The target is the phosphohistidine phosphatase SixA from Oceanospirillaceae.

Target sequence: MKVYFMRHGEASWKALTDADRPLTDNGVVRLRATLLANAERMQDIDHILHSPYLRAVQTARLAADVLAVKSLSDDARWTPDCDPQQALETLESFSDKTILVVTHNPLVSQLVGGFCGTGVEPFDTGTLACVEADWPAMGLGTLRWKS

Starting nanobody, numbered sequentially along the chain: EVQLLESGGGLVQAGDSLRLSCAASGRVGYLMGIGWFRQAPGKEREFVAAIDLLYGRTYYADSVKGRFTISRDNAKNTVYLQMNSLKPEDTAIYYCAASRDYDVDKYYEESLYNYWGQGTQVTVSS

The two are predicted to dock like this:
């Protein structure tokens, strides 16, 4: 499998709850630029899996537009404070696919670090990473690039 | 939480037109698609039409192509089903449904949809 991991873009504090925080205008502009810059090496994505939080939903929709992805779903195991092992298990059904995962810190940094055996892997908002693996389990991933 | 409210159903004659509305409220920014399903007496619920909220692409069951048109008013968070050239076979309860998921190959499947309205009756007499 090939998995792209993306931390959501810059989000606004103008929301009643954390889950409902939307992207800022600047977040949208920067995400689009990052996605366009990497689109050539991010072809043939079968599915986008994303956190149900609004900032991840909006990031995933923007990615689908730029990368022409025809399949998206959410999973609550990709919210910020979820167990990296449980989140990684969601990828077992995609083991023969190319996917993009849109999620948050601290989860994405912990998960990618554990998946690739590199310790905690730092992610800023909008950071993309490409990981290849035969199976989505801790230590089995190879970090191919990070933007 | 998303709530869906259908309106516009009623009793009409064969050949008439009706427009159904589905008003969405609540966390509508999370939605990826909205569709219509219908259930005739003694039959299983079947897909009618859908519109995706990413690109505005429309999808139709073969039985309604050319007669029904689905459209969206983003400002009102409302989806419409324009039903022209109605037939007695179109008699059913029409349900609005909405999905947080997006899949071009699965719009016809009930399992894609997370939220359902209460339905509105359409009756077409001959």
């Amino acid at each position: 499998m090939k998995v792209y991991f993306m931390r959501h873009g810059e989000a606004s504090w103008k929301a009643l709850t954390d889950a409902d925080r939307p992207l800022t205008d600047n977040g949208v502009v920067r995400l689009r630029a990052t996605l366009l810059a990497n689109a050539e090496r991010m072809q043939d994505i079968d599915h986008i899996l994303h956190s149900p939080y609004l900032r991840a939903v909006q990031t995933a929709r923007l990615a689908a537009d730029v990368l022409a992805v025809k399949s998206l779903s959410d999973d609550a195991r990709w919210t910020p404070d979820c167990d990296p092992q449980q989140a990684l298990e969601t990828l077992e059904s995609f083991s023969d696919k190319t996917i993009l995962v849109v999620t948050h810190n601290p989860l994405v940094s912990q998960l990618v670090g554990g998946f690739c055996g590199t310790g905690v892997e730092p992610f800023d908002t909008g950071t993309l990473a490409c990981v290849e693996a035969d199976w989505p389990a801790m230590g089995l991933g190879t970090l191919r690039w990070k933007s | 939480e998303v709530q869906l409210l259908e309106s516009g159903g009623g009793l009409v004659q064969a050949g008439d037109s009706l427009r159904l509305s589905c008003a969405a409220s609540g966390r509508v920014g999370y939605l990826m698609g909205i569709g219509w399903f219908r259930q005739a007496p003694g039959k299983e619920r079947e897909f009618v039409a859908a519109i995706d909220l990413l690109y505005g692409r429309t999808y139709y069951a073969d039985s309604v192509k050319g007669r029904f048109t689905i459209s969206r008013d983003n400002a009102k968070n409302t989806v419409y089903l324009q039903m022209n050239s109605l037939k007695p076979e179109d008699t059913a309860i029409y349900y609005c449904a909405a999905s947080r998921d997006y899949d071009v190959d699965k719009y016809y499947e009930e399992s894609l949809y997370n939220y359902w309205g209460q339905g509105t009756q359409v009756t077409v007499s001959s």

The structures here are all computed rather than measured, so every effect on binding is a prediction.

Were the binder to take on R27L/L54M, the predicted result would be a large loss of binding. In the starting design, Arg27 in CDR1 forms a salt bridge with the target's Asp20, while the binder's Leu54 in CDR2 only grazes target Arg61, Ala64 and Leu72. The double mutant has no reliable pose. Leucine cannot replace the charge pairing, which makes position 27 a suspect, but this step cannot separate the two mutations.

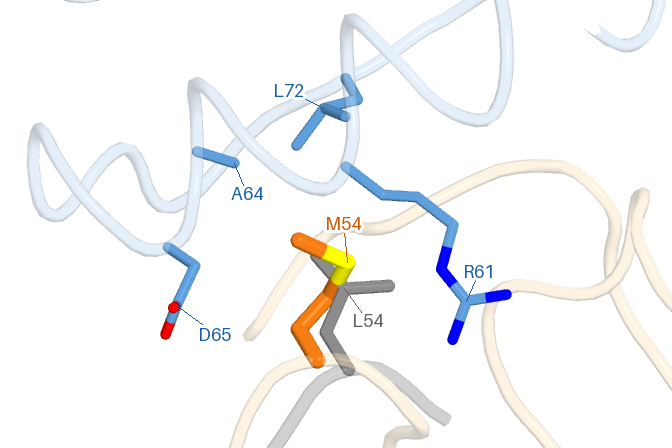
L54M beside target Arg61, Ala64, Asp65 and Leu72, with the old side chain in gray, the new one in orange and target residues in blue. Each close-up shows one of several predicted models, with close polar atoms joined by dashes; some don't hold up in repeat predictions, and the text doesn't count them.

Carrying D101N, the binder is predicted to bind far worse than the working design, still the starting sequence. Asp101 in CDR3 rests against the target's Ser73, close to the like charge of target Asp74. Asparagine keeps the shape and drops the charge, which looks helpful on paper, yet the variant finds no convincing placement. The contacts don't explain this.

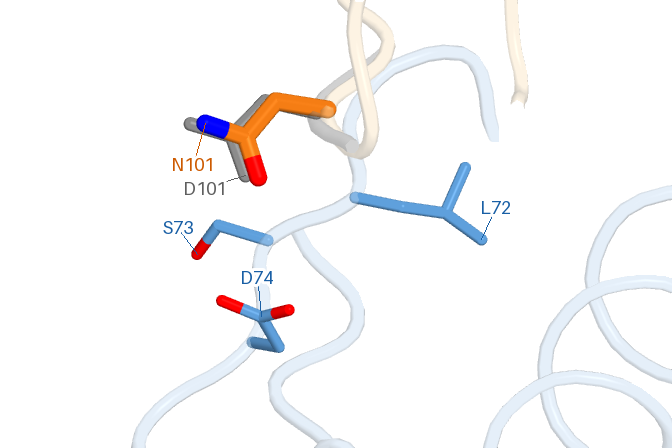
D101N, shown with target Leu72, Ser73 and Asp74.

Next is Y30I, a computed improvement on the working design. Tyr30 in CDR1 hydrogen bonds to the target's Asp20 and the backbone of its Ala19, and lies against target Leu54 and Val57. Isoleucine keeps only the contact with Val57. A compact hydrophobic side chain may sit more comfortably on this helix, though the lost contacts would hardly suggest a gain. Y30I joins the working design.

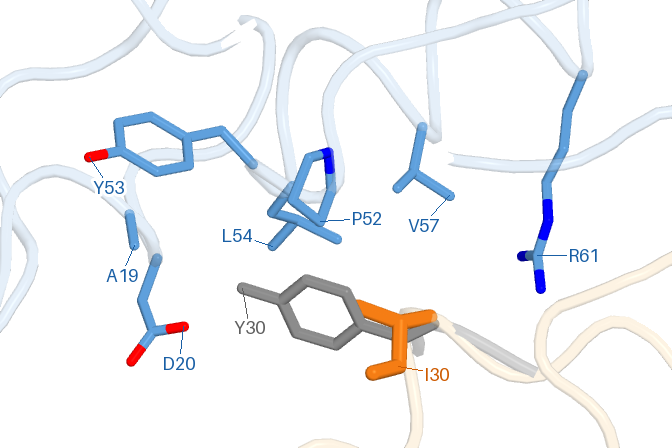
Y30I among target Ala19, Asp20, Pro52, Tyr53, Leu54, Val57 and Arg61.

After D103Y, the predicted affinity for the target is lower. In the working design, Asp103 in CDR3 just brushes the target's Lys70 and Ser71, whereas tyrosine settles against target His47 and Ser71. Elsewhere, the binder's Arg57 ends up near Lys70, one positive charge beside another. That repulsion may outweigh the new packing, and Asp103 stays.

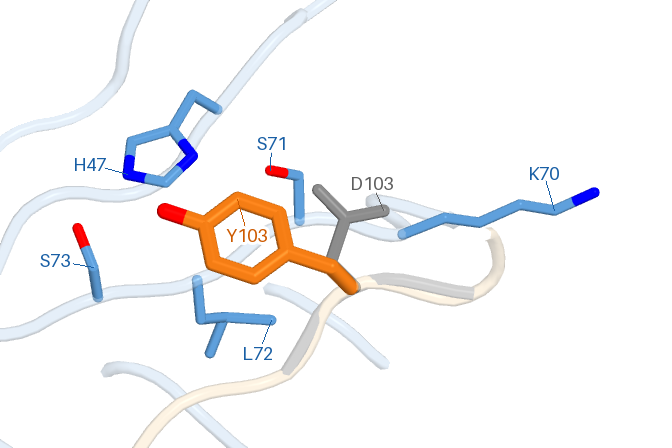
D103Y with target His47, Lys70, Ser71, Leu72 and Ser73.

Y55G neither helps nor hurts modeled binding to any clear degree. Tyr55 in CDR2 hydrogen bonds to the backbone of the target's Ala64 and leans on its Asp65. Glycine makes no lasting contact, and the binder's Ile30 also slips off target Val57. These interactions appear dispensable here, or their loss is offset in some unseen way. With nothing gained, the mutation is left behind.

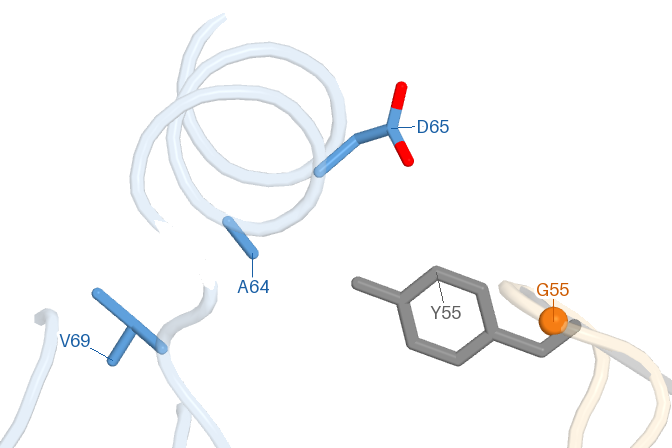
Y55G near target Ala64, Asp65 and Val69.

With D101Q, binding to the target drops sharply, per the model. Glutamine removes the charge that the binder's Asp101 holds near target Asp74, and puts a longer side chain against target Ser73. No dependable pose emerges. As with asparagine earlier, neutralizing this position is not enough in this sequence, and the working design is unchanged.

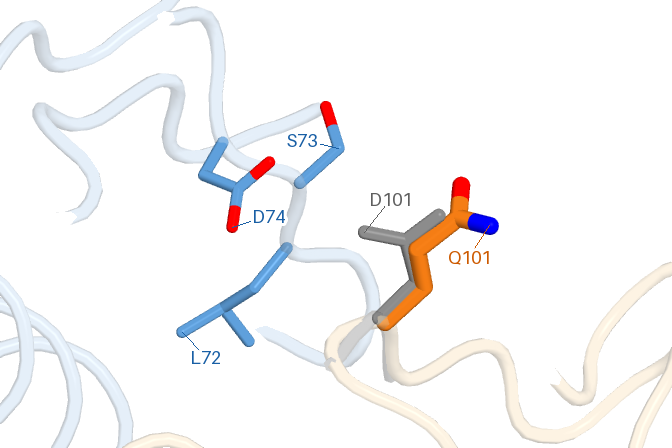
D101Q alongside target Leu72, Ser73 and Asp74.

Making the mutation R27F would bring a large predicted loss of binding. The binder's Arg27 gives up its salt bridge with target Asp20, and the complex can no longer be modeled with confidence. This time position 27 changes alone. Both hydrophobic replacements have appeared in much weaker designs, suggesting that this spot wants a positive partner for the aspartate. Arg27 is kept.

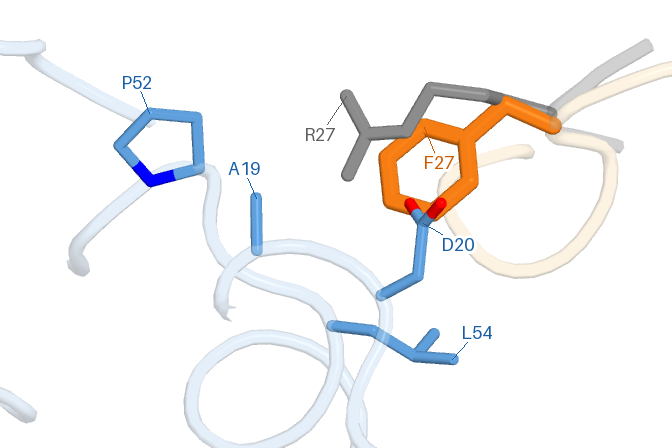
R27F with target Ala19, Asp20, Pro52 and Leu54.

Carrying G29P, the binder is expected to bind far worse than the working design. Gly29 in CDR1 only skims the target's Leu54, Val57 and Arg61, so there is little direct contact to lose, yet the proline variant has no trustworthy pose. Glycine allows backbone angles that proline forbids, and the loop may need that freedom to present Arg27 and Ile30. Glycine remains.

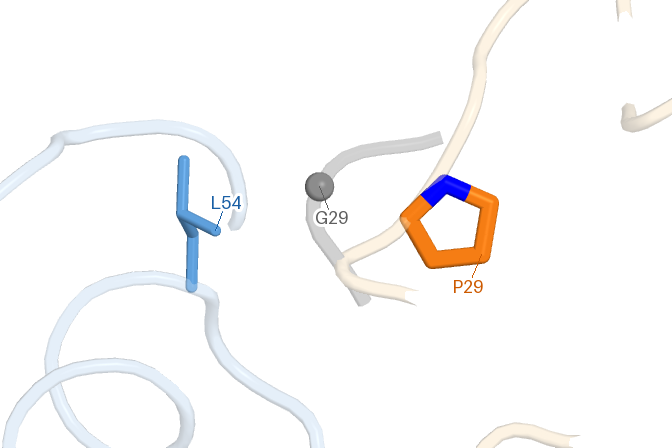
G29P near target Leu54, with the variant laid onto the earlier design's pose.

I30D comes out as a major predicted regression from the working design. The binder's Ile30 sits on target Val57, and with aspartate there the model cannot settle on a binding arrangement. Tyrosine and isoleucine both offer this patch a nonpolar surface. A small, charged carboxylate offers almost none and is costly to pull out of water, a likely reason for the drop. Ile30 stays.

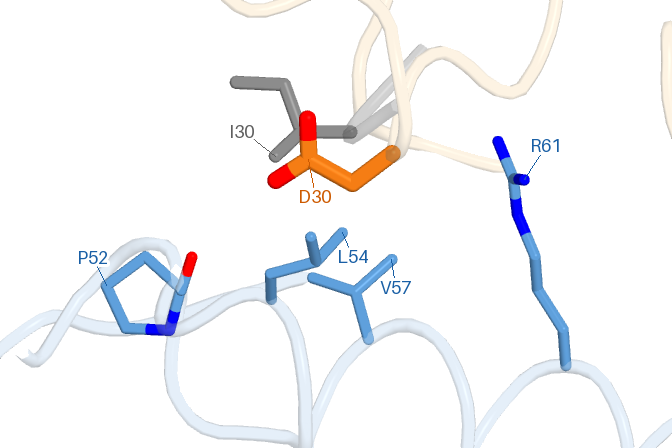
I30D overlaid on the earlier design's pose, with target Pro52, Leu54, Val57 and Arg61.

After Y55R/Y107F, the computed affinity is higher. The binder's Tyr55 bonds to the backbone of target Ala64 and touches Asp65; Arg55 gives up that packing but hydrogen bonds to the backbone of both Ala64 and Val69. Arginine's long reach and multiple donors suit backbone carbonyls where a helix gives way to a loop. Position 107 in CDR3 has no persistent target contact as either tyrosine or phenylalanine, so any effect there is probably indirect. Neither mutation can claim the gain alone, and both enter the working design.

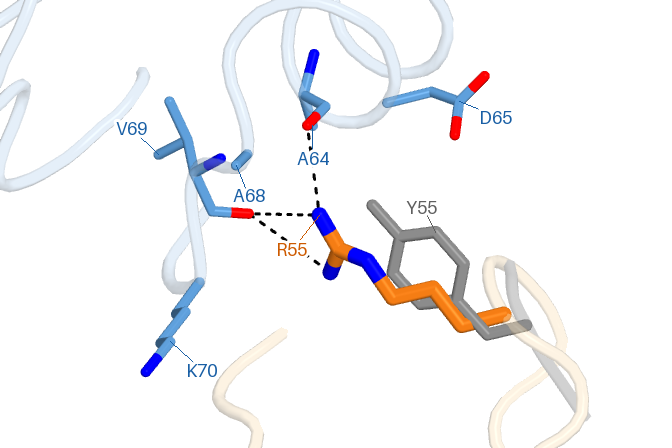
Y55R with target Ala64, Asp65, Ala68, Val69 and Lys70.

The pair L54W/D103K hurts predicted binding. The binder's Leu54 now rests on target Arg61, and tryptophan spreads further, onto Ala64, Asp65 and Leu72. Lys103, like the aspartate before it, hardly meets target Lys70 and Ser71. Meanwhile the binder's Arg55 trades its bond to the Ala64 backbone for a salt bridge with Asp65. The bulky ring may displace its neighbor, or the new lysine may be unwelcome near Lys70. The broader contact does not pay off, and neither mutation is kept.

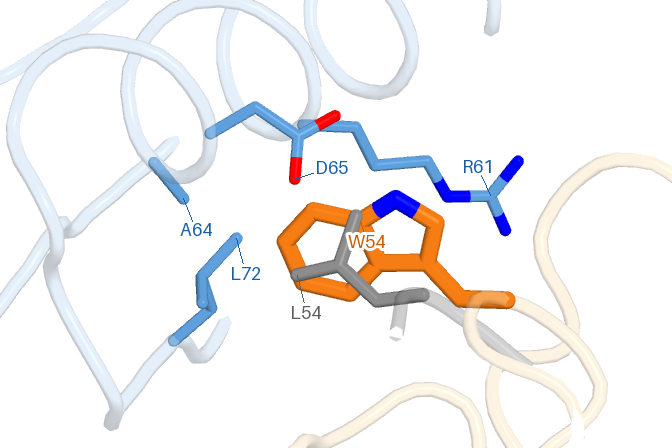
L54W against target Arg61, Ala64, Asp65 and Leu72.

With D103Y on the current working design, binding holds about steady, per the model. Tyrosine again replaces a glancing contact with target Lys70 and Ser71 by packing against His47 and Ser71. This time no new approach of the binder's Arg57 to Lys70 appears, which may be why the earlier penalty is absent. The added packing brings no net benefit in either setting, so Asp103 stays.

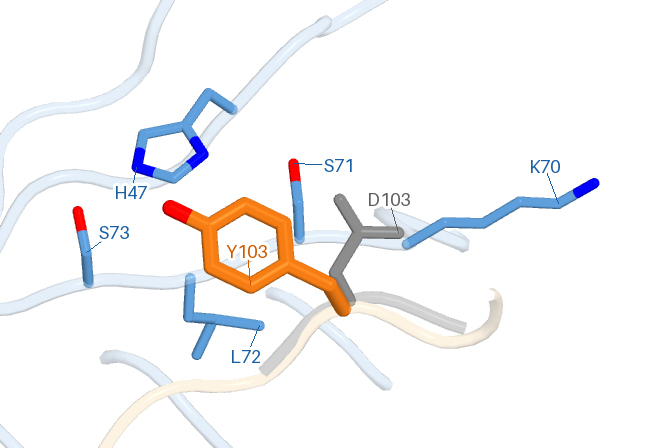
D103Y in the updated design, with target His47, Lys70, Ser71, Leu72 and Ser73.

Were the binder to take on L31I, essentially no change in binding would be expected. Leu31 in CDR1 hydrogen bonds to target Arg61 through its backbone, and isoleucine does the same. A main-chain contact can plausibly survive so mild a swap of side chains. The working design keeps leucine.

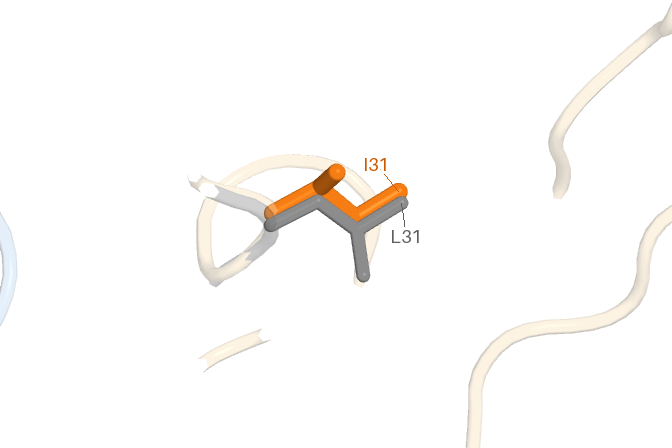
L31I, with no target residue close enough to be drawn.

Carrying L54V/R100S, the binder is predicted to bind far worse than the working design. At binder position 54, the shorter valine loses leucine's packing on target Arg61 and only grazes it and Ala64. In CDR3, Arg100 forms a salt bridge with target Asp74, which serine scarcely reaches. The lost charge pair is a natural suspect, but both contacts weaken together and the blame cannot be divided. Both original residues stay.

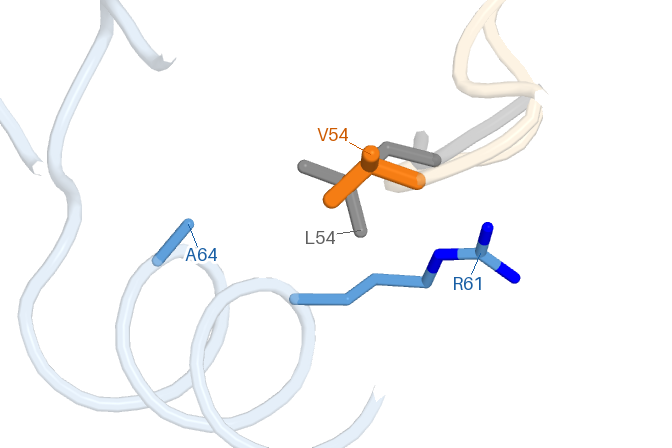
L54V near target Arg61 and Ala64.

R55P registers as no real change from the working design in the prediction. The binder's Arg55 bonds to the backbone of target Ala64 and Val69, while proline keeps no stable contact. Together with the earlier glycine result, this suggests that position 55 is tolerant, and it cautions against crediting the Y55R/Y107F gain to arginine's hydrogen bonds. Arg55 is retained.

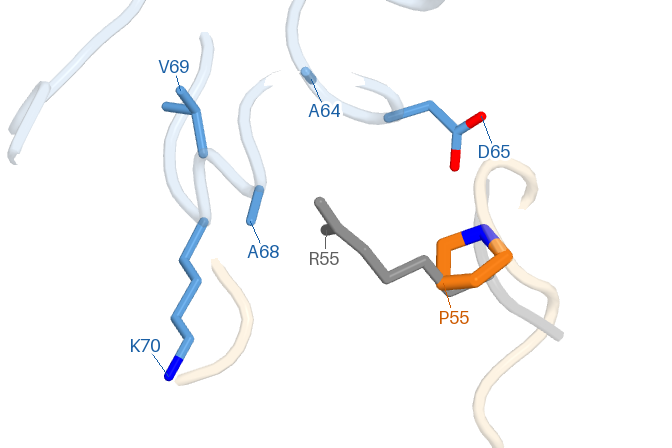
R55P with target Ala64, Asp65, Ala68, Val69 and Lys70.

After D101N on the present working design, the predicted affinity is higher. The binder's Asn101 lies against target Ser73 just as aspartate does, without the like charge beside target Asp74. Relief of that repulsion is a reasonable explanation, but only a partial one, since this same mutation fares far worse in the starting sequence, as does glutamine after Y30I. The benefit seems to depend on the mutations gathered since, in a way the contacts don't reveal. D101N is carried forward.

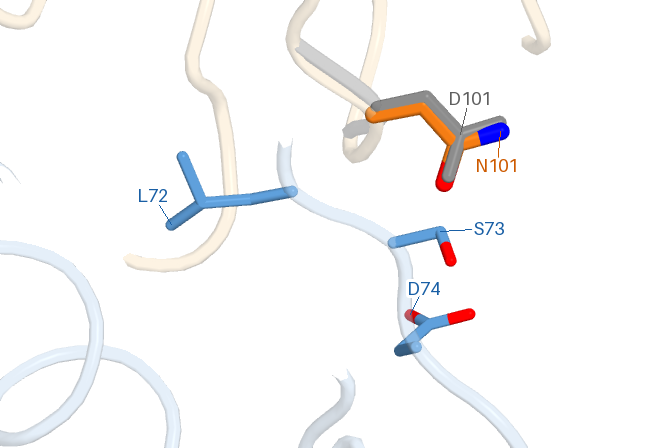
D101N in the updated design, with target Leu72, Ser73 and Asp74.

L54P severely hurts modeled binding. The binder's Leu54 lies against target Arg61, and the proline variant yields no credible pose. Besides removing that packing, proline may distort CDR2 right next to Leu53, whose backbone hydrogen bonds to the same arginine. Leucine stays.

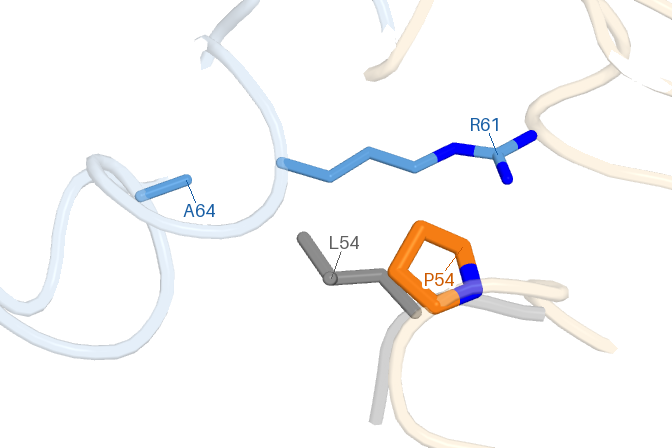
L54P beside target Arg61 and Ala64.

The best design overall carries Y30I/Y55R/D101N/Y107F. It has a confidently modeled interface and is predicted to bind far better than the starting nanobody.

Final sequence: EVQLLESGGGLVQAGDSLRLSCAASGRVGILMGIGWFRQAPGKEREFVAAIDLLRGRTYYADSVKGRFTISRDNAKNTVYLQMNSLKPEDTAIYYCAASRNYDVDKFYEESLYNYWGQGTQVTVSS

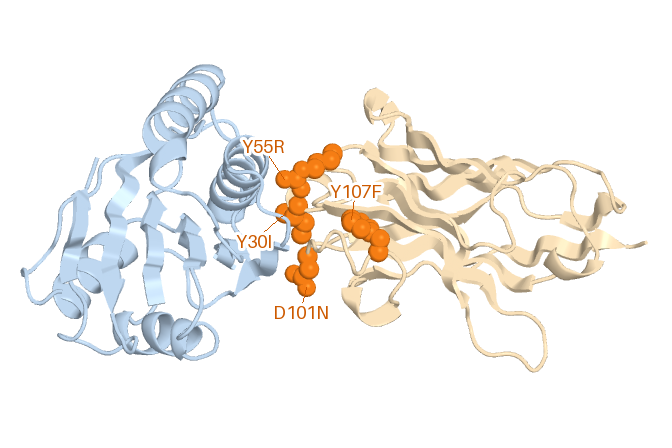
The whole final complex, with the target in pale blue, the binder in pale orange and the side chains that differ from the start as orange spheres.

The predictions favor a binder that meets the target's Asp20 and Asp74 with positive charge. Binder Arg27 pairs with the former and, in the final design, also bonds to the backbone of target Ala19 and Pro52. Arg100 pairs with the latter, though it was never changed alone. Next door at binder position 101, a neutral asparagine is preferred, but only with the other retained mutations in place.

On the target's helix, the models favor a compact hydrophobic residue at binder position 30 against Val57. Target Arg61 is a hub, bonding to the backbone of binder Leu31 and Leu53 and contacting the side chains of Met32 and Leu54. Every design that replaces that last leucine fares worse, although only proline was tested alone. In CDR3, Tyr102 and Val104 pair backbone to backbone with target Leu72 and Lys70 and add nonpolar packing. These two, like Met32 and Leu53, were never varied, so their importance is inferred from structure.

Binder position 55 accepts very different side chains, position 31 tolerates a conservative swap, and extra bulk at 103 brings no predicted gain. The predictions argue against hydrophobic residues at 27, a negative charge at 30, proline at 29 or 54, and possibly positive charge near the target's Lys70.